User: The target is the DUF6508 domain-containing protein from Pseudomonas akapageensis: MEKLPPLSDQALGYVLQFAPSAALLKQLGEDSPQWEEAMMVFQRVLYATRFMAPFDWMKAFSGSKRAEMEDASLLDTADIEQVRRLLIAHVRADRFCPGHLSSIIRDGYLDRALDRLRVLSVAP

The starting antibody Fv, numbered sequentially along each chain, is: VH: QVQLQQSGAELARPGASVKLSCKATGYSFTNYSMQWVKQRPGQGMEWIGAISEFLGRTRYTQKFKGKATLTADKSSSTAFMQLRSLASEDSAVYYCARGDPGYDDSDYVYWGQGTTLTVSS VL: QAVVTQESALTTSPGETVTLTCRSSTGAIGEQNYVNWVQEKPDHLFTGLIGGITNRIPGVPARFSGSLIGDKAALTITGAQTEDEAIYFCALIVGGVQVFGGGTKLTVL

Predicted complex (target, then binder):
Amino acid sequence: MEKLPPLSDQALGYVLQFAPSAALLKQLGEDSPQWEEAMMVFQRVLYATRFMAPFDWMKAFSGSKRAEMEDASLLDTADIEQVRRLLIAHVRADRFCPGHLSSIIRDGYLDRALDRLRVLSVAP
Amino acid sequence: QVQLQQSGAELARPGASVKLSCKATGYSFTNYSMQWVKQRPGQGMEWIGAISEFLGRTRYTQKFKGKATLTADKSSSTAFMQLRSLASEDSAVYYCARGDPGYDDSDYVYWGQGTTLTVSS
Amino acid sequence: QAVVTQESALTTSPGETVTLTCRSSTGAIGEQNYVNWVQEKPDHLFTGLIGGITNRIPGVPARFSGSLIGDKAALTITGAQTEDEAIYFCALIVGGVQVFGGGTKLTVL
């Protein structure tokens, strides 16, 4: 299993700061220019901080592991690397099926992942 | 290699429905999404939406919600788009296209040959 | 709501280098926009050229390259050939939807 490049505390802080919530999506609407701007900023931050990294997400979540990709309960006990791998997969899936990232935000998945990252960033 | 074979030209009357197909060969159908695009002469390209068996998701642009329904049949490796309540503005060439998620954000797009739909009274 | 803008037409000659550009109304284009370039030839023949800004699709000639230039995405044809006469579209993902440019008609005389 290939280990992801290290992520600085500063980079994680930017990701947490700019990640949009399900509440924001509900407020703005998926088709609004304001939501488009929020998504564009978030994705730019993910790339600029190098939160995104090379990772064969299709292979990692194939077969029986596919269900883990969307099982939000797994986030509650995940370490930072596991949460990051899951988030990378969902961001890459948006290229695969445009709009996917907005869908998981609407479902509350991103909120739950960010809550986990906040816990992990304080606990070390 | 990757090939997307679309169904033949359709002639329909206003108010009818039509179901277009896109048969995929040369790859594992369930591992990739299928996207659908509309092209009218002189009006450019419009993305309709996408379906992914891998993700279990279907996505539409707002303009095409209620107009288009995307489905897929894994056993025949075929994606379908149904268009309802046809009107003259639905006359166009419709394409299926496959995205490639890439390991490092590489992306490849393979296109079907298009299906011409003509809606006339 | 994003508008993607391309040159409406460009003319080049065989052997010349030509660059087509793609601009987004939402700001600078980056990796997060998953830029794709597609070639349309007569009879609605669509062929993917470039994905992920720079990555040539397998089988695409090396004379095609993708890049970012300032705030724009670019498709460069180094040593254009007569068979490169076509319409070229860029496509971006913005706000969870795919948006196409209006297309550039390239004439090779």
């Amino acid at each position: 299993m290939e280990k992801l490049p290290p992520l600085s505390d500063q980079a994680l802080g930017y990701v947490l700061q700019f990640a949009p919530s399900a509440a924001l999506l509900k407020q703005l609407g998926e088709d609004s220019p304001q939501w488009e701007e929020a998504m564009m900023v978030f994705q730019r931050v993910l790339y600029a901080t190098r939160f995104m990294a090379p990772f064969d997400w299709m292979k990692a979540f194939s077969g029986s592991k596919r269900a883990e990709m969307e099982d939000a309960s797994l986030l509650d006990t995940a370490d930072i690397e596991q949460v990051r791998r899951l988030l990378i997969a969902h961001v890459r899936a948006d290229r695969f099926c445009p709009g996917h990232l907005s869908s998981i935000i609407r479902d509350g998945y991103l909120d739950r992942a960010l809550d986990r990252l906040r816990v992990l960033s304080v606990a070390p | 290699q990757v090939q997307l074979q679309q169904s033949g030209a359709e002639l329909a009357r206003p108010g009818a429905s039509v179901k277009l197909s896109c048969k995929a060969t040369g790859y594992s159908f369930t591992n990739y999404s299928m996207q659908w695009v509309k092209q009218r002469p002189g009006q450019g390209m419009e993305w309709i939406g996408a379906i992914s068996e891998f993700l279990g998701r279907t996505r539409y642009t707002q303009k095409f919600k209620g107009k288009a329904t995307l489905t897929a049949d894994k056993s025949s490796s075929t994606a379908f788009m149904q268009l309802r309540s046809l009107a003259s503005e639905d006359s166009a060439v419709y394409y299926c296209a496959r995205g490639d998620p890439g390991y490092d954000d590489s992306d490849y797009v393979y296109w079907g040959q298009g299906t011409t739909l003509t809606v006339s009274s | 709501q994003a508008v993607v803008t391309q040159e409406s037409a460009l003319t080049t000659s065989p052997g010349e280098t030509v660059t087509l550009t793609c601009r987004s109304s939402t700001g600078a284009i980056g990796e997060q926009n998953y830029v794709n370039w597609v070639q349309e030839k007569p009879d609605h023949l669509f062929t993917g050229l470039i994905g992920g800004i720079t990555n040539r699709i397998p089988g695409v000639p090396a004379r095609f390259s993708g890049s970012l230039i300032g705030d724009k995405a670019a498709l460069t044809i180094t040593g254009a050939q007569t068979e490169d006469e076509a319409i070229y579209f860029c496509a971006l993902i913005v706000g969870g939807v795919q948006v196409f440019g209006g297309g550039t008609k390239l004439t090779v005389l």

Structures and binding changes here all come from a model's predictions, not from measurements.

The first trial puts threonine in place of heavy-chain Ser33, histidine in place of heavy-chain Leu55 and asparagine in place of light-chain Gly96. Ser33 hydrogen-bonds to target Phe96's backbone, Leu55 rests against target Ala93, Phe96 and His100, and Gly96 grazes target Pro98 and Gly99. Would this variant be predicted to beat the starting design, our reference?

Model: Probably not; it falls far short. The model cannot place it reliably, so no contacts explain the loss.

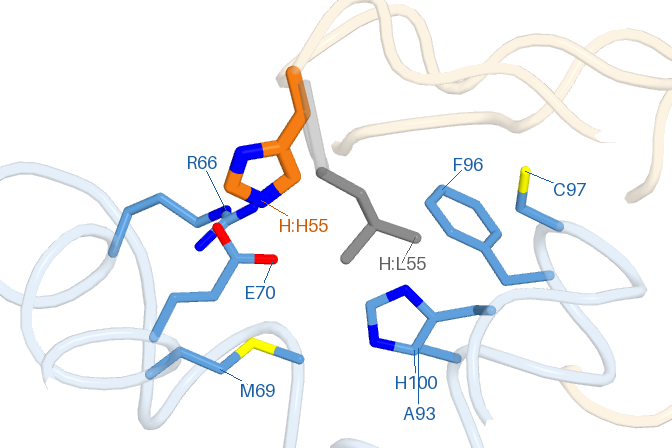
Histidine in place of heavy-chain Leu55, overlaid on the earlier pose near target Ala93, Phe96 and His100, with the old side chain gray, the new orange and target residues blue. Dashes in these pictures mark polar contacts in a single prediction; the discussion ignores those that don't recur across predictions.

User: Next come asparagine in place of heavy-chain Asp105 and valine in place of light-chain Tyr34. Both old residues hydrogen-bond to target Tyr47, and Asp105 forms salt bridges with target Arg92 and Arg95. Is predicted binding stronger or weaker?

Model: Neither; about equal, so the reference stays. The salt bridges and Tyr47 bonds go, but both new residues touch target Arg95, with Asn105 hydrogen-bonding to it. Heavy-chain Arg59 also reaches target Pro98, which may help compensate.

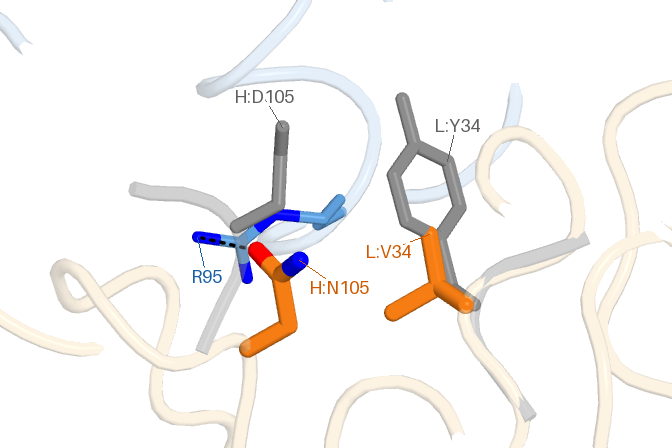
Asparagine in place of heavy-chain Asp105 and valine in place of light-chain Tyr34 beside target Arg95, with the old binder overlaid on the new pose.

User: Take heavy-chain leucine in place of Asn31, phenylalanine in place of Tyr32 and valine in place of Pro101. Asn31 touches target Met58, Tyr32 brushes target Phe96, and Pro101 meets both, plus target Trp57. What happens to predicted affinity?

Model: It drops, and the substitutions are discarded. No trustworthy arrangement emerges, leaving the cause unclear.

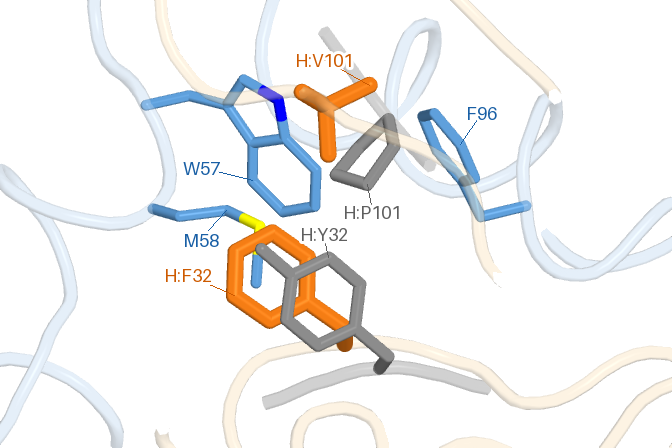
Heavy-chain valine in place of Pro101 and phenylalanine in place of Tyr32, with target Trp57, Met58 and Phe96.

User: Try heavy-chain arginine in place of Ser33 and tryptophan in place of Leu55, both neighbors of target Phe96. Would the modelled binding be weaker than the reference's, or stronger?

Model: Weaker, most likely, so neither stays. Arg33 touches target Phe96 without the hydrogen bond, while Trp55 spreads toward target Met69 and Cys97. The antibody shifts, parting heavy-chain Phe54 from target Trp57 and heavy-chain Trp47 from target Pro98. The pair may be too bulky here.

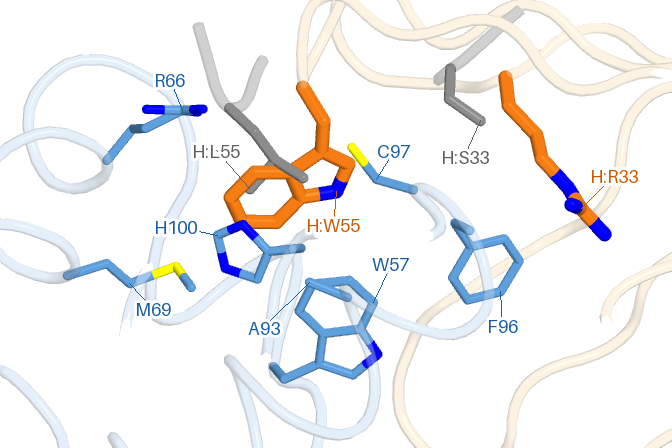
Heavy-chain tryptophan in place of Leu55 and arginine in place of Ser33, with target Met69, Phe96 and Cys97.

User: Now take arginine in place of heavy-chain Pro101, alanine in place of heavy-chain Tyr103 and alanine in place of light-chain Tyr34. Pro101 lies against target Trp57, Met58 and Phe96, Tyr103 against target Phe55 and Asp56, and Tyr34 against target Arg95. Could this cost the binder some predicted grip?

Model: No, the grip tightens greatly, and this becomes the reference. In a shifted pose, Arg101 forms a salt bridge with target Asp56. Ala103 keeps the backbone hydrogen bonds to target Phe55 and Arg92, which need no aromatic ring, and Ala34 has no lasting contact. The charge pair and reduced bulk plausibly help, though their effects cannot be separated.

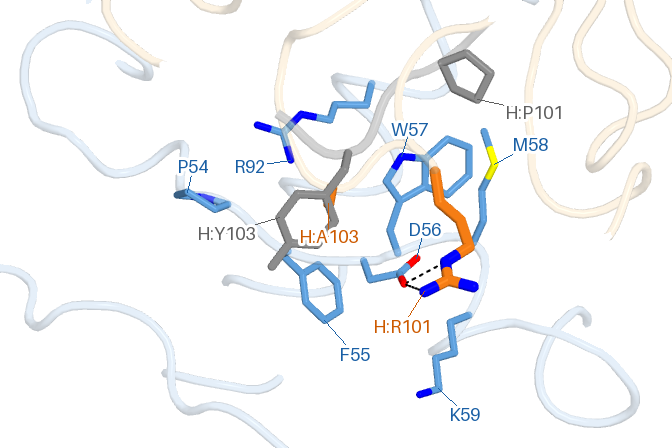
Heavy-chain alanine in place of Tyr103 and arginine in place of Pro101, with target Phe55, Asp56 and Arg92.

User: What is the predicted net effect of serine in place of light-chain Gly96, which now just skims target Arg95?

Model: A net loss, so glycine stays. Serine finds no stable partner, and heavy-chain Ala103 loses its backbone bond to target Phe55. The effect may be indirect, through how the loops settle.

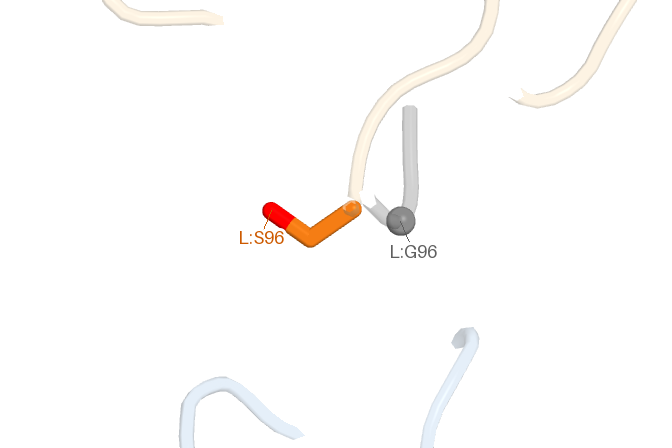
Serine in place of light-chain Gly96, with no target residue close enough to draw.

User: Light-chain Gly95 has no consistent target contact. With asparagine in its place, would the variant be expected to beat the reference?

Model: Probably not; it falls short and is set aside. Asn95 only brushes target Met40, so in this pose its amide seems to lack a hydrogen-bond partner.

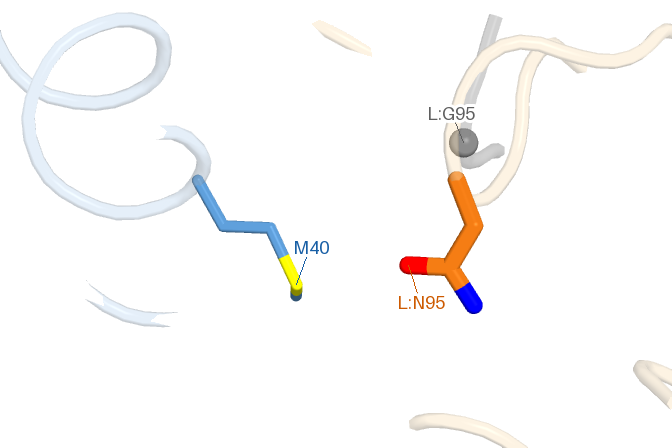
Asparagine in place of light-chain Gly95, beside target Met40.

User: Consider phenylalanine in place of heavy-chain Leu55, serine in place of heavy-chain Asp105 and threonine in place of light-chain Glu31. Leu55 contacts target Trp57, Ala93 and Phe96; Asp105 pairs with target Arg92 and Arg95, and Glu31 with target Arg50. Stronger or weaker in the prediction?

Model: Much weaker; the reference stands. The model settles on no dependable complex. Removing two acids that face arginines could be costly, but so could enlarging Leu55.

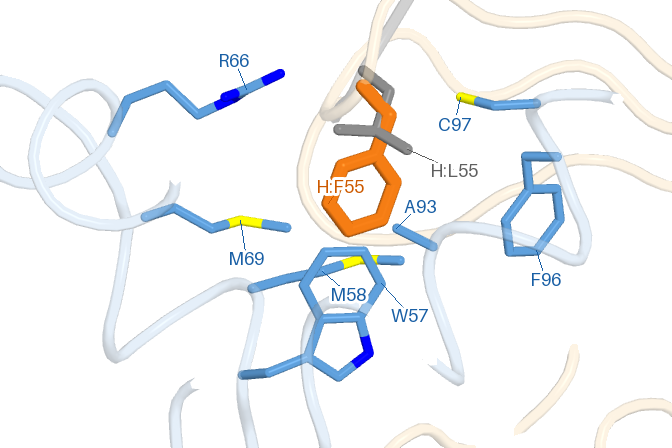
Phenylalanine in place of heavy-chain Leu55, overlaid on the earlier pose near target Trp57, Ala93 and Phe96.

User: Next are lysine in place of heavy-chain Gly99, asparagine in place of heavy-chain Ala103 and, again, asparagine in place of light-chain Gly95. Neither glycine holds a contact, while Ala103 bonds through its backbone to target Phe55 and Arg92. What does this do to computed affinity?

Model: It raises it, and all three enter the reference. The pose shifts: Lys99 hydrogen-bonds to target Arg95's backbone, Asn95 meets target Glu36, and Asn103 loses steady contact. Heavy-chain Ser33 and Gln35 gain bonds to target Phe96's backbone. Since Asn95 alone was unfavorable, the gain probably depends on its companions or the new pose.

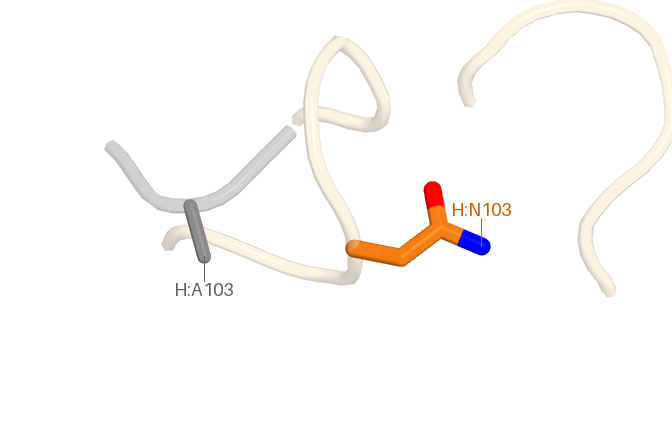
Asparagine in place of heavy-chain Ala103, with the old binder overlaid on the new pose and no target residue close enough to draw.

User: Light-chain Gly96 now shares a backbone hydrogen bond with target Gly99. With serine in its place this time, is binding predicted to be weaker or stronger?

Model: Stronger, most likely, and serine is kept. It only lightly touches target Asp94, Pro98, Gly99 and Ser102, but heavy-chain Asn103 gains a backbone bond to target Phe55, and heavy-chain Gly102 one to target Arg92. The same substitution hurt earlier, so its value seems to depend on its surroundings.

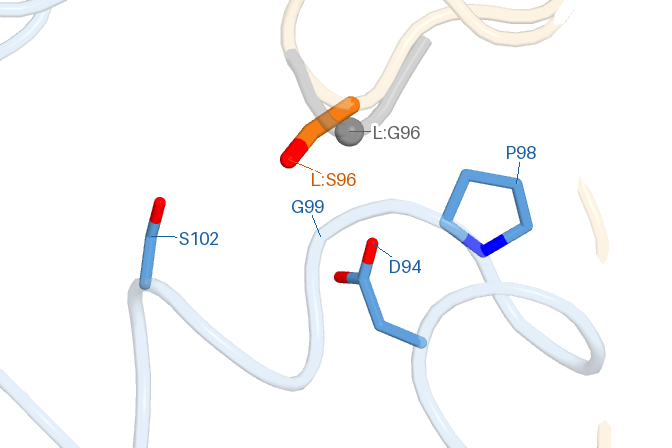
Serine in place of light-chain Gly96, with target Asp94, Pro98, Gly99 and Ser102.

User: Try arginine in place of heavy-chain Ser33, leucine in place of heavy-chain Phe54 and leucine in place of light-chain Gln32. Ser33 bonds to target Phe96, Phe54 nestles among target Trp57, Met58, Phe61 and Arg66, and Gln32 lies along target Gln43, Arg44 and Tyr47. Could the modelled grip suffer?

Model: Yes, it loosens sharply, and the reference is unchanged. The placement is too uncertain to read contacts from, so no single substitution can be blamed.

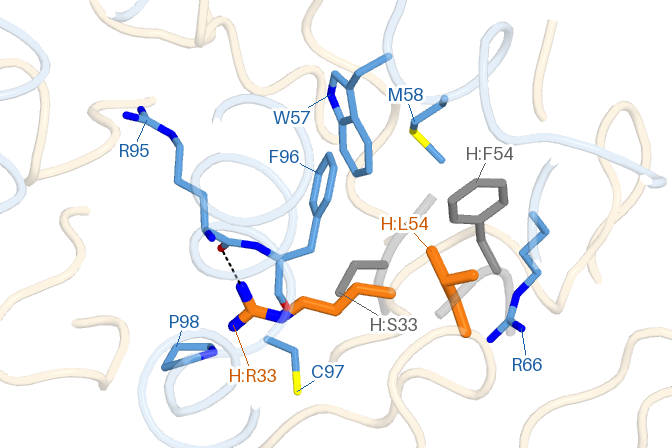
Heavy-chain leucine in place of Phe54 and arginine in place of Ser33, with target Trp57, Met58, Arg66 and Phe96.

User: What net effect is predicted for arginine in place of heavy-chain Gly56, which has no regular contact, and leucine in place of light-chain Val94, which grazes target Met40?

Model: A net gain, giving a new reference. Arg56 takes over the salt bridge to target Glu70 from heavy-chain Arg57, which now rests on target Cys97. Heavy-chain Leu55 gains contact with target His100, while Leu94 merely skims target Glu36. The heavy-chain rearrangement seems the likelier cause, though neither substitution appears alone.

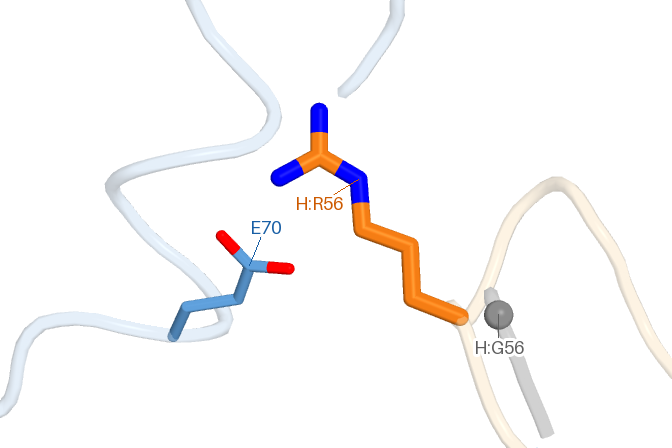
Arginine in place of heavy-chain Gly56, with target Glu70.

User: Now take isoleucine in place of heavy-chain Ala50, glutamate in place of heavy-chain Phe54 and valine in place of light-chain Ile93. Ala50 brushes target Cys97 and Pro98, Phe54 sits by target Trp57, Met58 and Phe61, and Ile93 touches target Arg95 and Pro98. Would this be expected to beat the reference?

Model: Probably not; it falls far short and is dropped. Ile50 presses on Cys97 and Pro98, and Val93 loses Arg95. Glu54 forms a salt bridge with target Arg66 but abandons the hydrophobic patch, suggesting that a charge pair cannot replace the ring's packing.

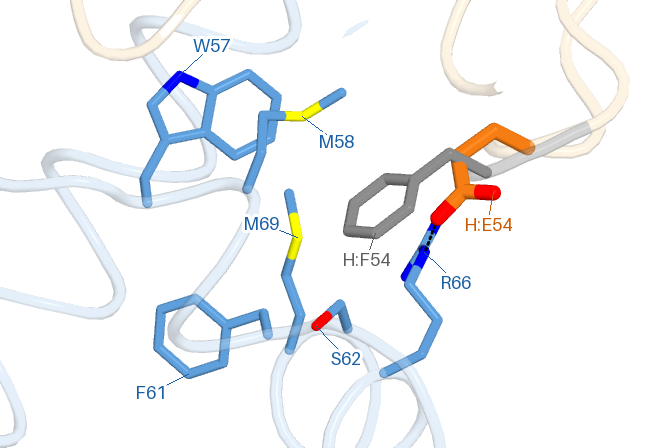
Glutamate in place of heavy-chain Phe54, with target Trp57, Met58, Phe61 and Arg66.

User: Consider heavy-chain leucine in place of Phe54, phenylalanine in place of Leu55 and threonine in place of Asp105. Phe54 covers that patch, Leu55 meets target Ala93, Phe96 and His100, and Asp105 holds target Tyr47, Arg92 and Arg95. Is computed binding stronger or weaker?

Model: Far weaker, so the reference holds. Leu54 retains only target Arg66, Phe55 reaches target Trp57 but leaves Phe96, and Thr105 scarcely touches Arg95. Moving the ring one position apparently fails to restore the packing, and the lost salt bridges may add to the cost.

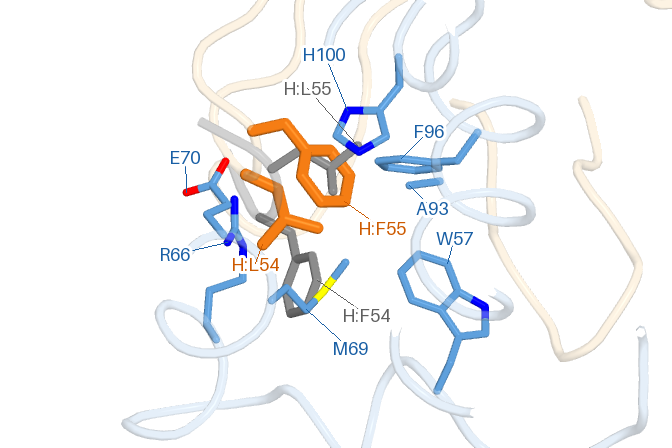
Heavy-chain phenylalanine in place of Leu55 and leucine in place of Phe54, with target Trp57, Arg66 and Phe96.

User: Which design is best overall, and what does this target want?

Model: The twelfth trial's design, predicted to bind far better than the start: VH: QVQLQQSGAELARPGASVKLSCKATGYSFTNYSMQWVKQRPGQGMEWIGAISEFLRRTRYTQKFKGKATLTADKSSSTAFMQLRSLASEDSAVYYCARKDRGNDDSDYVYWGQGTTLTVSS VL: QAVVTQESALTTSPGETVTLTCRSSTGAIGEQNAVNWVQEKPDHLFTGLIGGITNRIPGVPARFSGSLIGDKAALTITGAQTEDEAIYFCALILNSVQVFGGGTKLTVL

It carries heavy-chain Arg56, Lys99, Arg101 and Asn103, and light-chain Ala34, Leu94, Asn95 and Ser96.

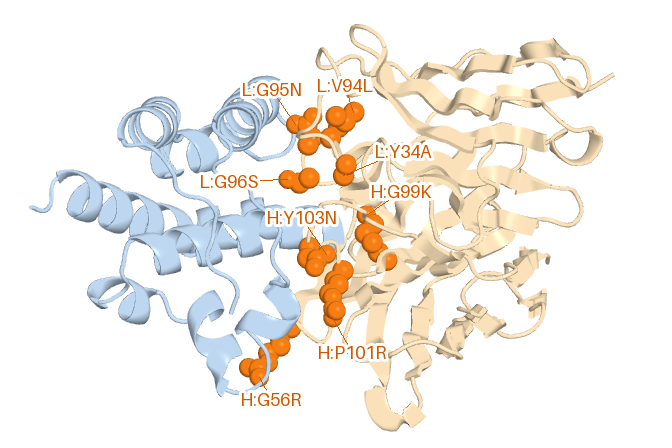
The final complex, with the target pale blue, the binder pale orange and side chains that differ from the start as orange spheres.

The predictions favor a hydrophobic core: aromatic heavy-chain Phe54 against target Trp57, Met58 and Phe61, and medium-sized heavy-chain Leu55 against target Ala93, Phe96 and His100. Nearby, small polar heavy-chain Ser33 and long heavy-chain Lys99 bond to the target's backbone at Phe96 and Arg95.

Around that core, they favor complementary charges: heavy-chain Arg56 and Arg101 facing target Glu70 and Asp56, and light-chain Glu31 facing target Arg50. Heavy-chain Asp105 pairs with target Arg92 and Arg95, although one variant with asparagine there breaks even. Heavy-chain position 103 bonds through its backbone and needs no ring. Light-chain Asn95 and Ser96 suit the final pose, but each hurts in an earlier setting.

The predictions argue against replacing heavy-chain Phe54 or Leu55, or enlarging heavy-chain Ser33. Every variant that does so fares worse, though always with other substitutions alongside.